Engineer: The target is a colicin E3-like ribonuclease domain-containing protein from Hyphomicrobiales, possibly just one domain of it: MRDGDHGHFPPPPTLKGFPDAVRSRAKTPRDGGGLRTRWVNRGDRTIYEWDYRHGTVEVYDKRGDHKGEADANTGKMIKGRDPTRRIEP

The starting nanobody is: EVQLLESGGGEVQPGGSLRLSCAASGFTVSSSQMSWYRQAPGKQREWVSVIRPSGTIYYAESVKGRFTISRDNAKNTLYLQMSSLRAEDTAVYYCAKKKGGIYSNKHYWGQGTLVTVKP

Predicted complex (target, then binder):
Amino acid sequence: MRDGDHGHFPPPPTLKGFPDAVRSRAKTPRDGGGLRTRWVNRGDRTIYEWDYRHGTVEVYDKRGDHKGEADANTGKMIKGRDPTRRIEP
Amino acid sequence: EVQLLESGGGEVQPGGSLRLSCAASGFTVSSSQMSWYRQAPGKQREWVSVIRPSGTIYYAESVKGRFTISRDNAKNTLYLQMSSLRAEDTAVYYCAKKKGGIYSNKHYWGQGTLVTVKP
């Protein structure tokens, strides 16, 4: 099993920048196999998925629509919304 | 069997206009999520505009008010009308069709058309 991404950052156990986010059942396939590590904010159901290529989290709303990309340690948004992207919530 | 063929790129002066076309075959444009992406030298490919089957349209903030996505269902063709072009719009522009269901983030890609905005 080989990672199809050209970068590889392993996911952290927790998201320091999103302390209310908890690990949740993964659903989104990765390039190269397996499922993306996922956290969900229990309050507003915001979804965070690990971006193995950049070592960041992709952020989605409760309906699975993309909201941006964030630094996992600071919680700061570093890229904005990409409406071409959607995941299974 | 899915094919996407971009055309309409070229050189323009700042403030100029171009119309990009994407002739599609092997599927119906109006039934698919269609998008334009661009890739400037040394940068990652980024989305520019998307039109969903419903007709809902989004634009990247950097192009809002200057670019217009549209489709011609009779010609099975996607368009990007670009106006007020700037040096930072220089890139290879790609037509994309969403591959798979609503939860897929994979695309079929065209081969691209180069837009150069001369200083």

Where does it sit?

Analyst: Mainly on the target loop from Lys79 to Glu88, numbering each chain sequentially. The binder's CDRs and framework surround target Pro83 and Thr84, and CDR3 continues along Arg85 to Glu88. All structures and outcomes here are computed predictions, not measurements.

Engineer: What about Gln33→Leu in CDR1, where the glutamine hydrogen-bonds to the backbone of target Thr84?

Analyst: It is expected to enhance affinity, and it is kept. Leucine packs against Thr84, which may favor a nonpolar neighbor. Binder Tyr37 and the Arg45 backbone also gain hydrogen bonds to target Asp82 and Lys79, respectively, while binder Trp47 and Val50 lose some packing.

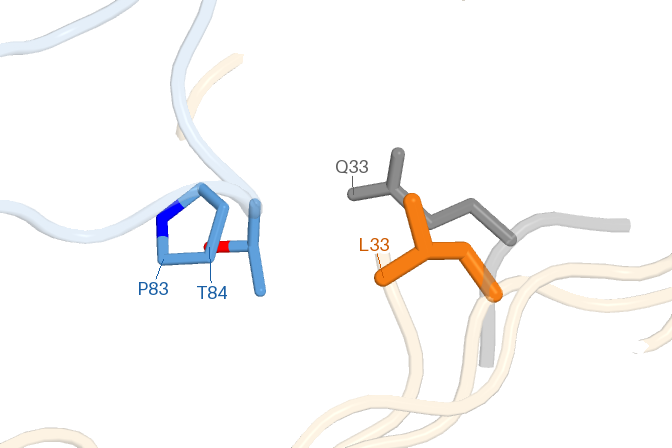
Gln33→Leu beside target Pro83 and Thr84, with the old side chain gray, the new one orange and target residues blue. In every panel, a dashed line is a polar contact in that particular model; the discussion ignores those that don't recur across predictions.

Engineer: CDR3's Tyr103 lies against target Arg86, Ile87 and Glu88. What does Tyr103→Lys do?

Analyst: The mutation is expected to reduce affinity. Lysine forms a salt bridge with Glu88, which apparently cannot replace the ring's broad packing. Elsewhere, binder Gln44 gains a hydrogen bond to target His54, and binder His107 loses one to Thr84.

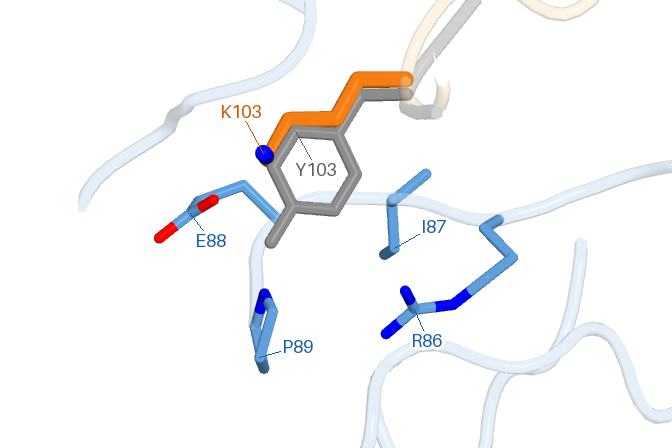
Tyr103→Lys beside target Arg86 to Pro89.

Engineer: And Tyr103→Asn, against the same three residues?

Analyst: This too is expected to reduce affinity. Asparagine only grazes them, probably because it is too small to cover that stretch.

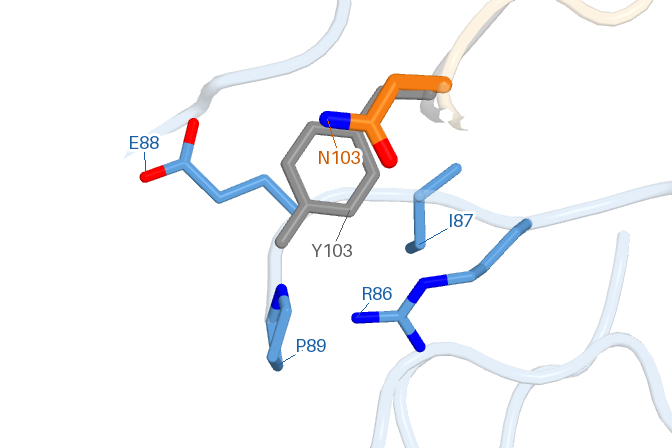
Tyr103→Asn with target Arg86 to Pro89.

Engineer: In CDR2, Tyr58 just brushes target Arg81 and Pro83. How does Tyr58→His fare?

Analyst: It is expected to enhance affinity, so His58 joins Leu33 in the best design so far. Histidine touches those residues just as lightly, and binder Gln44 gains packing against target Lys79. The local contacts don't explain the gain.

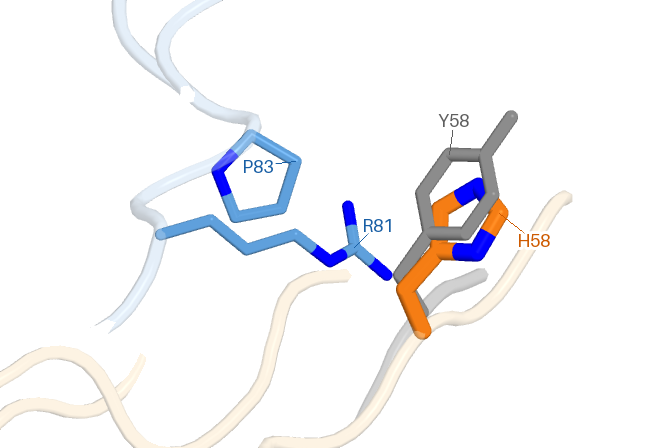
Tyr58→His near target Arg81 and Pro83.

Engineer: What of His107→Lys in CDR3, where histidine hydrogen-bonds to target Thr84?

Analyst: Predicted affinity is about the same, so histidine stays. Lysine makes the bond too, suggesting either polar side chain serves.

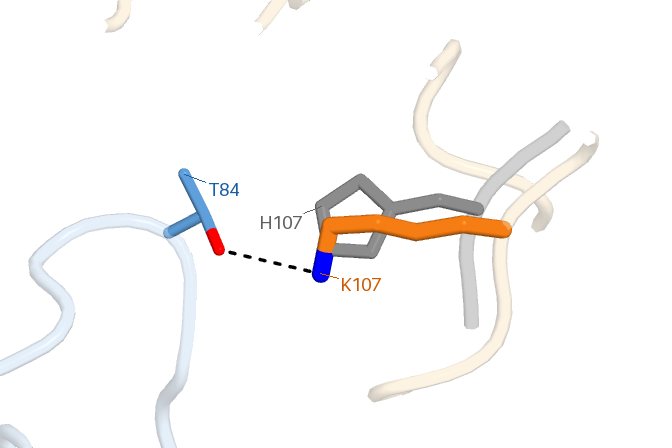
His107→Lys beside target Thr84.

Engineer: And Leu33→Val, shortening the side chain that rests on target Thr84?

Analyst: Little change in affinity is expected, and leucine stays. Valine scarcely reaches Thr84, so close packing here seems dispensable.

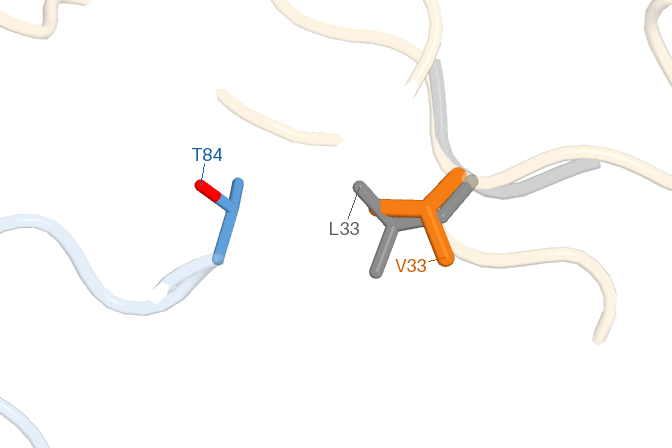
Leu33→Val beside target Thr84.

Engineer: CDR3's Ile102 now only skims target Arg86. What about Ile102→Val?

Analyst: That is expected to leave affinity much as it is, and it isn't adopted. Valine's contact is equally faint, so the missing carbon probably contributes little.

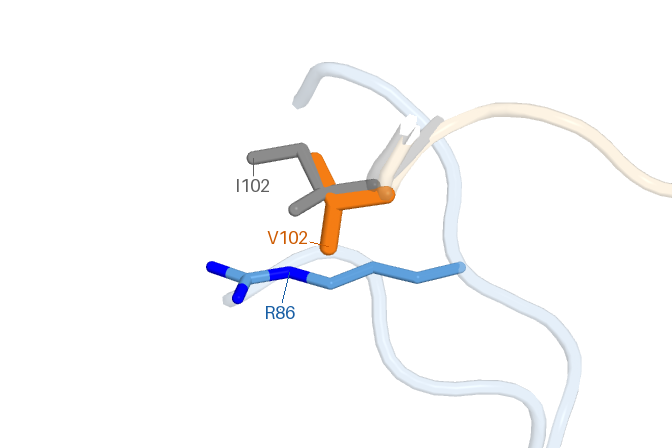
Ile102→Val near target Arg86.

Engineer: Ser35 in CDR1 lightly touches target Thr84. What happens with Ser35→Phe?

Analyst: It is expected to reduce affinity greatly. The mutant has no reliable predicted placement on the target, perhaps because there is no room for a ring.

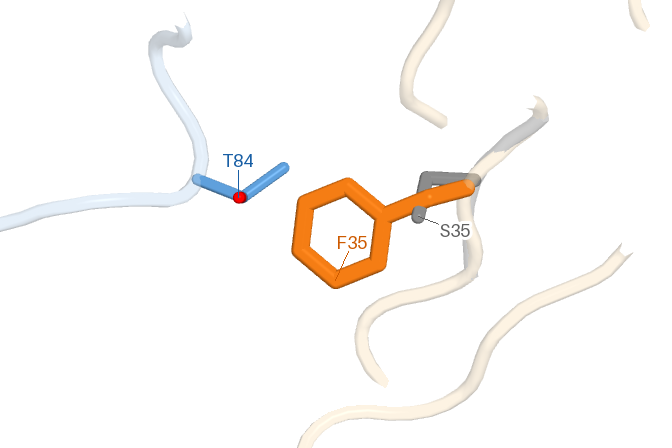
Ser35→Phe overlaid on the earlier design's pose, beside target Thr84.

Engineer: Consider Val50→Lys, Arg52→Glu, Lys98→Phe and Asn105→Met together. In CDR2, Val50 packs against target Thr84 and Arg52 hydrogen-bonds to the Pro83 backbone. In CDR3, Lys98 and Asn105 bond to the backbones of target Thr84 and Arg86, respectively, and Asn105 also rests on Arg85.

Analyst: Together they are expected to reduce affinity sharply. No convincing complex emerges. Removing three hydrogen-bonding side chains and putting a charge at a packing position could each hurt, but this mutant cannot separate them.

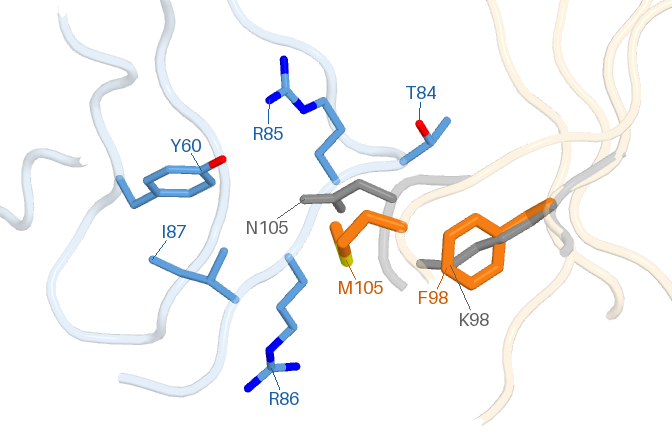
Asn105→Met and Lys98→Phe overlaid on the earlier design's pose, with target Tyr60 and Thr84 to Ile87.

Engineer: What about Lys98→Leu alone, at that bond to the target's Thr84 backbone?

Analyst: This is also expected to reduce affinity greatly, again leaving no dependable pose. Leucine's side chain cannot donate a hydrogen bond, which suggests the lysine's amine anchors the loop.

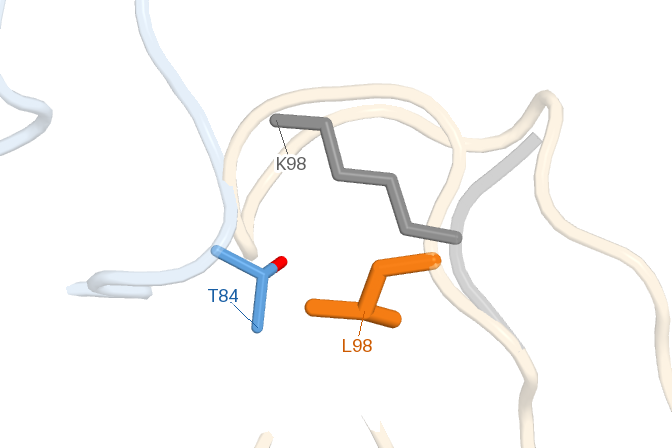
Lys98→Leu overlaid on the earlier design's pose, beside target Thr84.

Engineer: And Tyr103→Thr, replacing the ring along target Arg86 to Glu88?

Analyst: Threonine is expected to reduce affinity. It packs against Ile87 alone, so lost coverage is the likely cause.

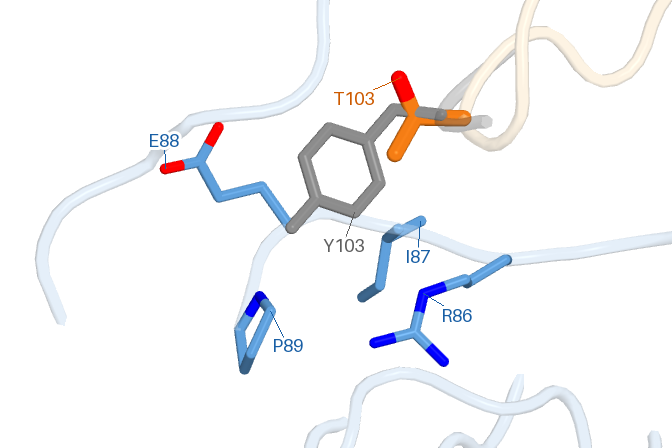
Tyr103→Thr beside target Arg86 to Pro89.

Engineer: How about Ser35→Thr, at the light contact with target Thr84?

Analyst: It is expected to reduce affinity. The contact stays marginal, but binder His107 loses its hydrogen bond to Thr84. Even one added methyl group may disturb the neighbors.

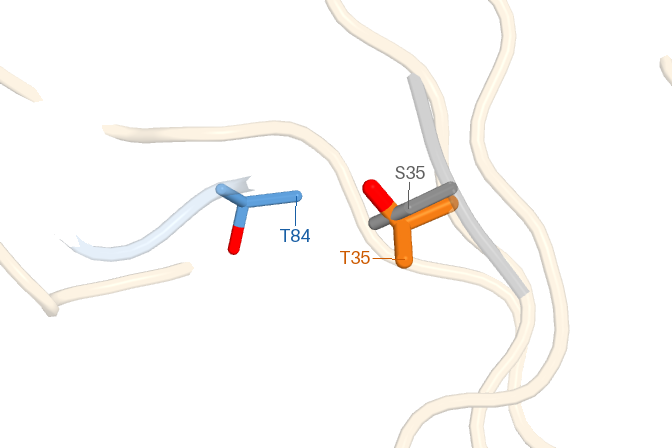
Ser35→Thr beside target Thr84.

Engineer: And Ser35→Arg, at that same contact?

Analyst: Arginine is expected to reduce affinity severely. The mutant cannot be placed with confidence, consistent with a space too tight for large side chains.

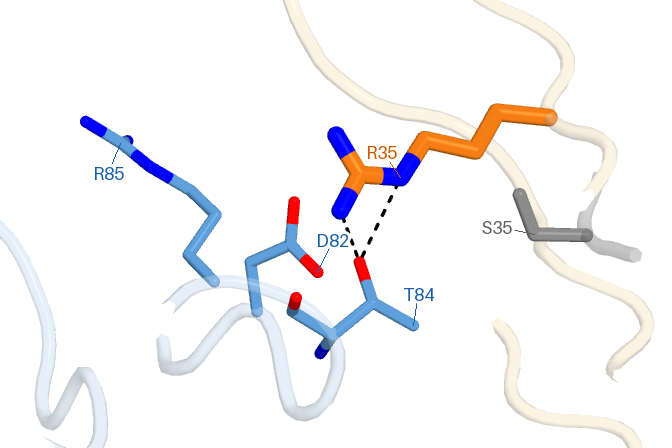
Ser35→Arg overlaid on the earlier design's pose, near target Asp82, Thr84 and Arg85.

Engineer: Take Leu33→Gln, Lys99→Arg, Tyr103→His and His107→Lys together. Binder Leu33 and His107 contact target Thr84, Tyr103 covers Arg86 to Glu88, and CDR3's Lys99 has no consistent partner.

Analyst: The set is expected to reduce affinity greatly. Gln33 and Lys107 both pack against Thr84, Lys107 keeps the hydrogen bond, and Arg99 finds no steady contact. His103 bonds to the Ile87 backbone and packs against Ile87 and Glu88, but no longer Arg86. Binder Lys98 loses its Thr84 bond, and Gln44 its packing against target Lys79. Those losses may matter, though no single mutation can be blamed.

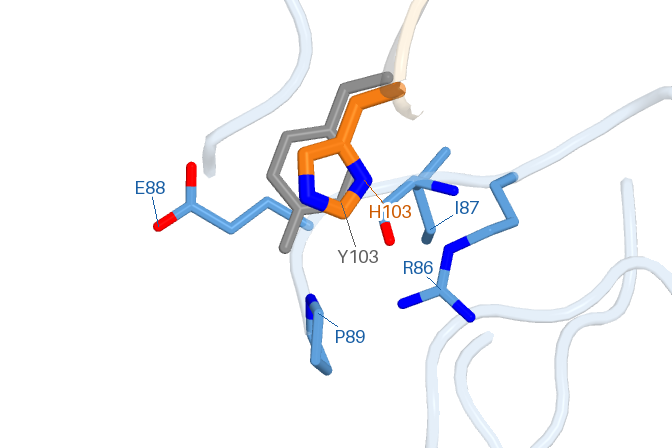
Tyr103→His beside target Arg86 to Pro89.

Engineer: What about His58→Leu, Tyr103→Phe, Asn105→Gln and His107→Lys? On the target, the old residues respectively brush Arg81 and Pro83, cover Arg86 to Glu88, contact Arg85 and the Arg86 backbone, and bond to Thr84.

Analyst: This combination is expected to enhance affinity and becomes the best design so far. Leu58 packs against Pro83, and Phe103 preserves the ring's contacts. Gln105 hydrogen-bonds to Arg85 as well as the Arg86 backbone, while Lys107 keeps the Thr84 bond. Nonpolar packing on proline and glutamine's longer reach are plausible contributors, but neither is isolated.

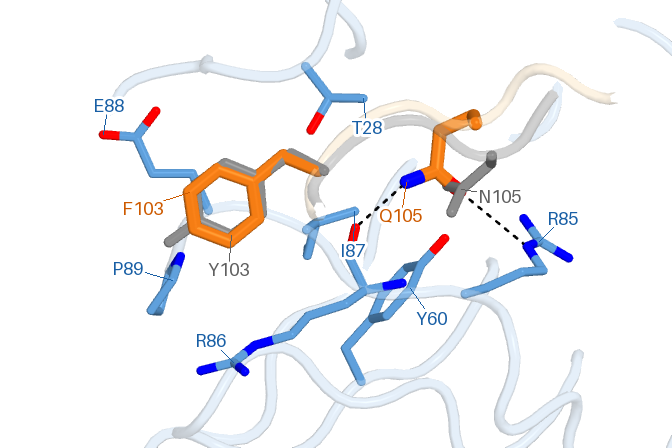
Tyr103→Phe and Asn105→Gln with target Thr28, Tyr60 and Arg85 to Pro89.

Engineer: From there, what does Gln105→Tyr do, given those bonds to target Arg85 and Arg86?

Analyst: It is expected to reduce affinity. Tyrosine instead packs against and hydrogen-bonds to target Asp31, while binder Ile102 gains packing against Arg86. These contacts apparently don't make up for the two lost bonds to the loop.

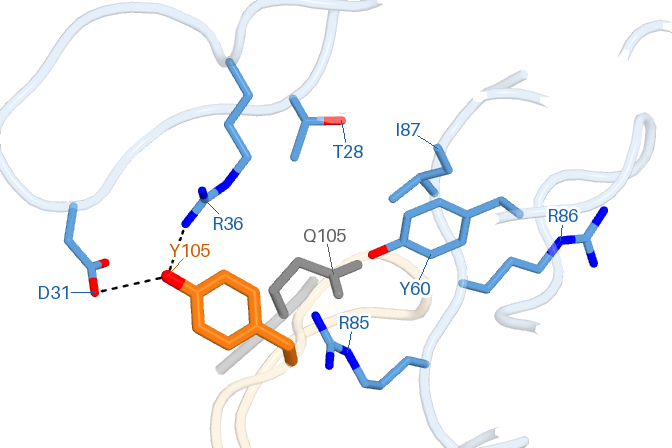
Gln105→Tyr among target residues including Asp31, Arg85 and Arg86.

Engineer: Which design is best overall?

Analyst: The one carrying Gln33→Leu, Tyr58→Leu, Tyr103→Phe, Asn105→Gln and His107→Lys: EVQLLESGGGEVQPGGSLRLSCAASGFTVSSSLMSWYRQAPGKQREWVSVIRPSGTILYAESVKGRFTISRDNAKNTLYLQMSSLRAEDTAVYYCAKKKGGIFSQKKYWGQGTLVTVKP

Together these are expected to enhance affinity greatly over the start, though confidence in the predicted interface is moderate.

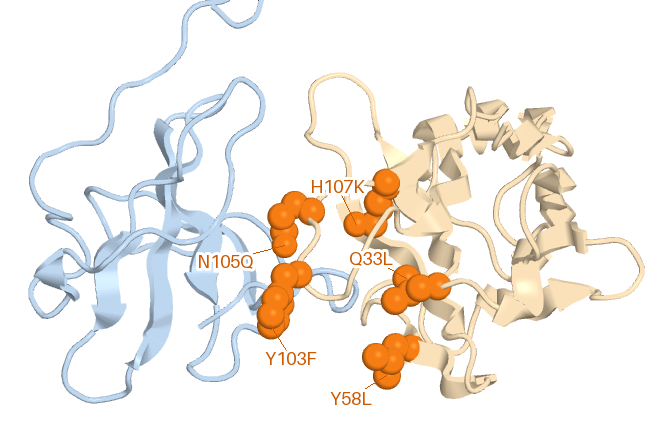
The final complex, with the target pale blue, the binder pale orange and side chains that differ from the start as orange spheres.

Engineer: So what does this target want from a binder?

Analyst: The predictions favor a close fit around target Pro83 and Thr84. Binder Leu33, Trp47, Val50 and Leu58 supply nonpolar packing, with valine tolerated at 33, while Tyr37, Arg52, Lys98 and lysine or histidine at 107 supply hydrogen bonds. Framework Gln44 and Arg45 hold target Lys79. Further along, the predictions favor phenylalanine or tyrosine at binder position 103, spanning target Arg86 to Glu88, and an amide at 105 that bonds to the Arg86 backbone.

They argue against enlarging binder Ser35, making Lys98 nonpolar, swapping the ring at 103 for lysine or a small polar residue, and putting tyrosine at 105.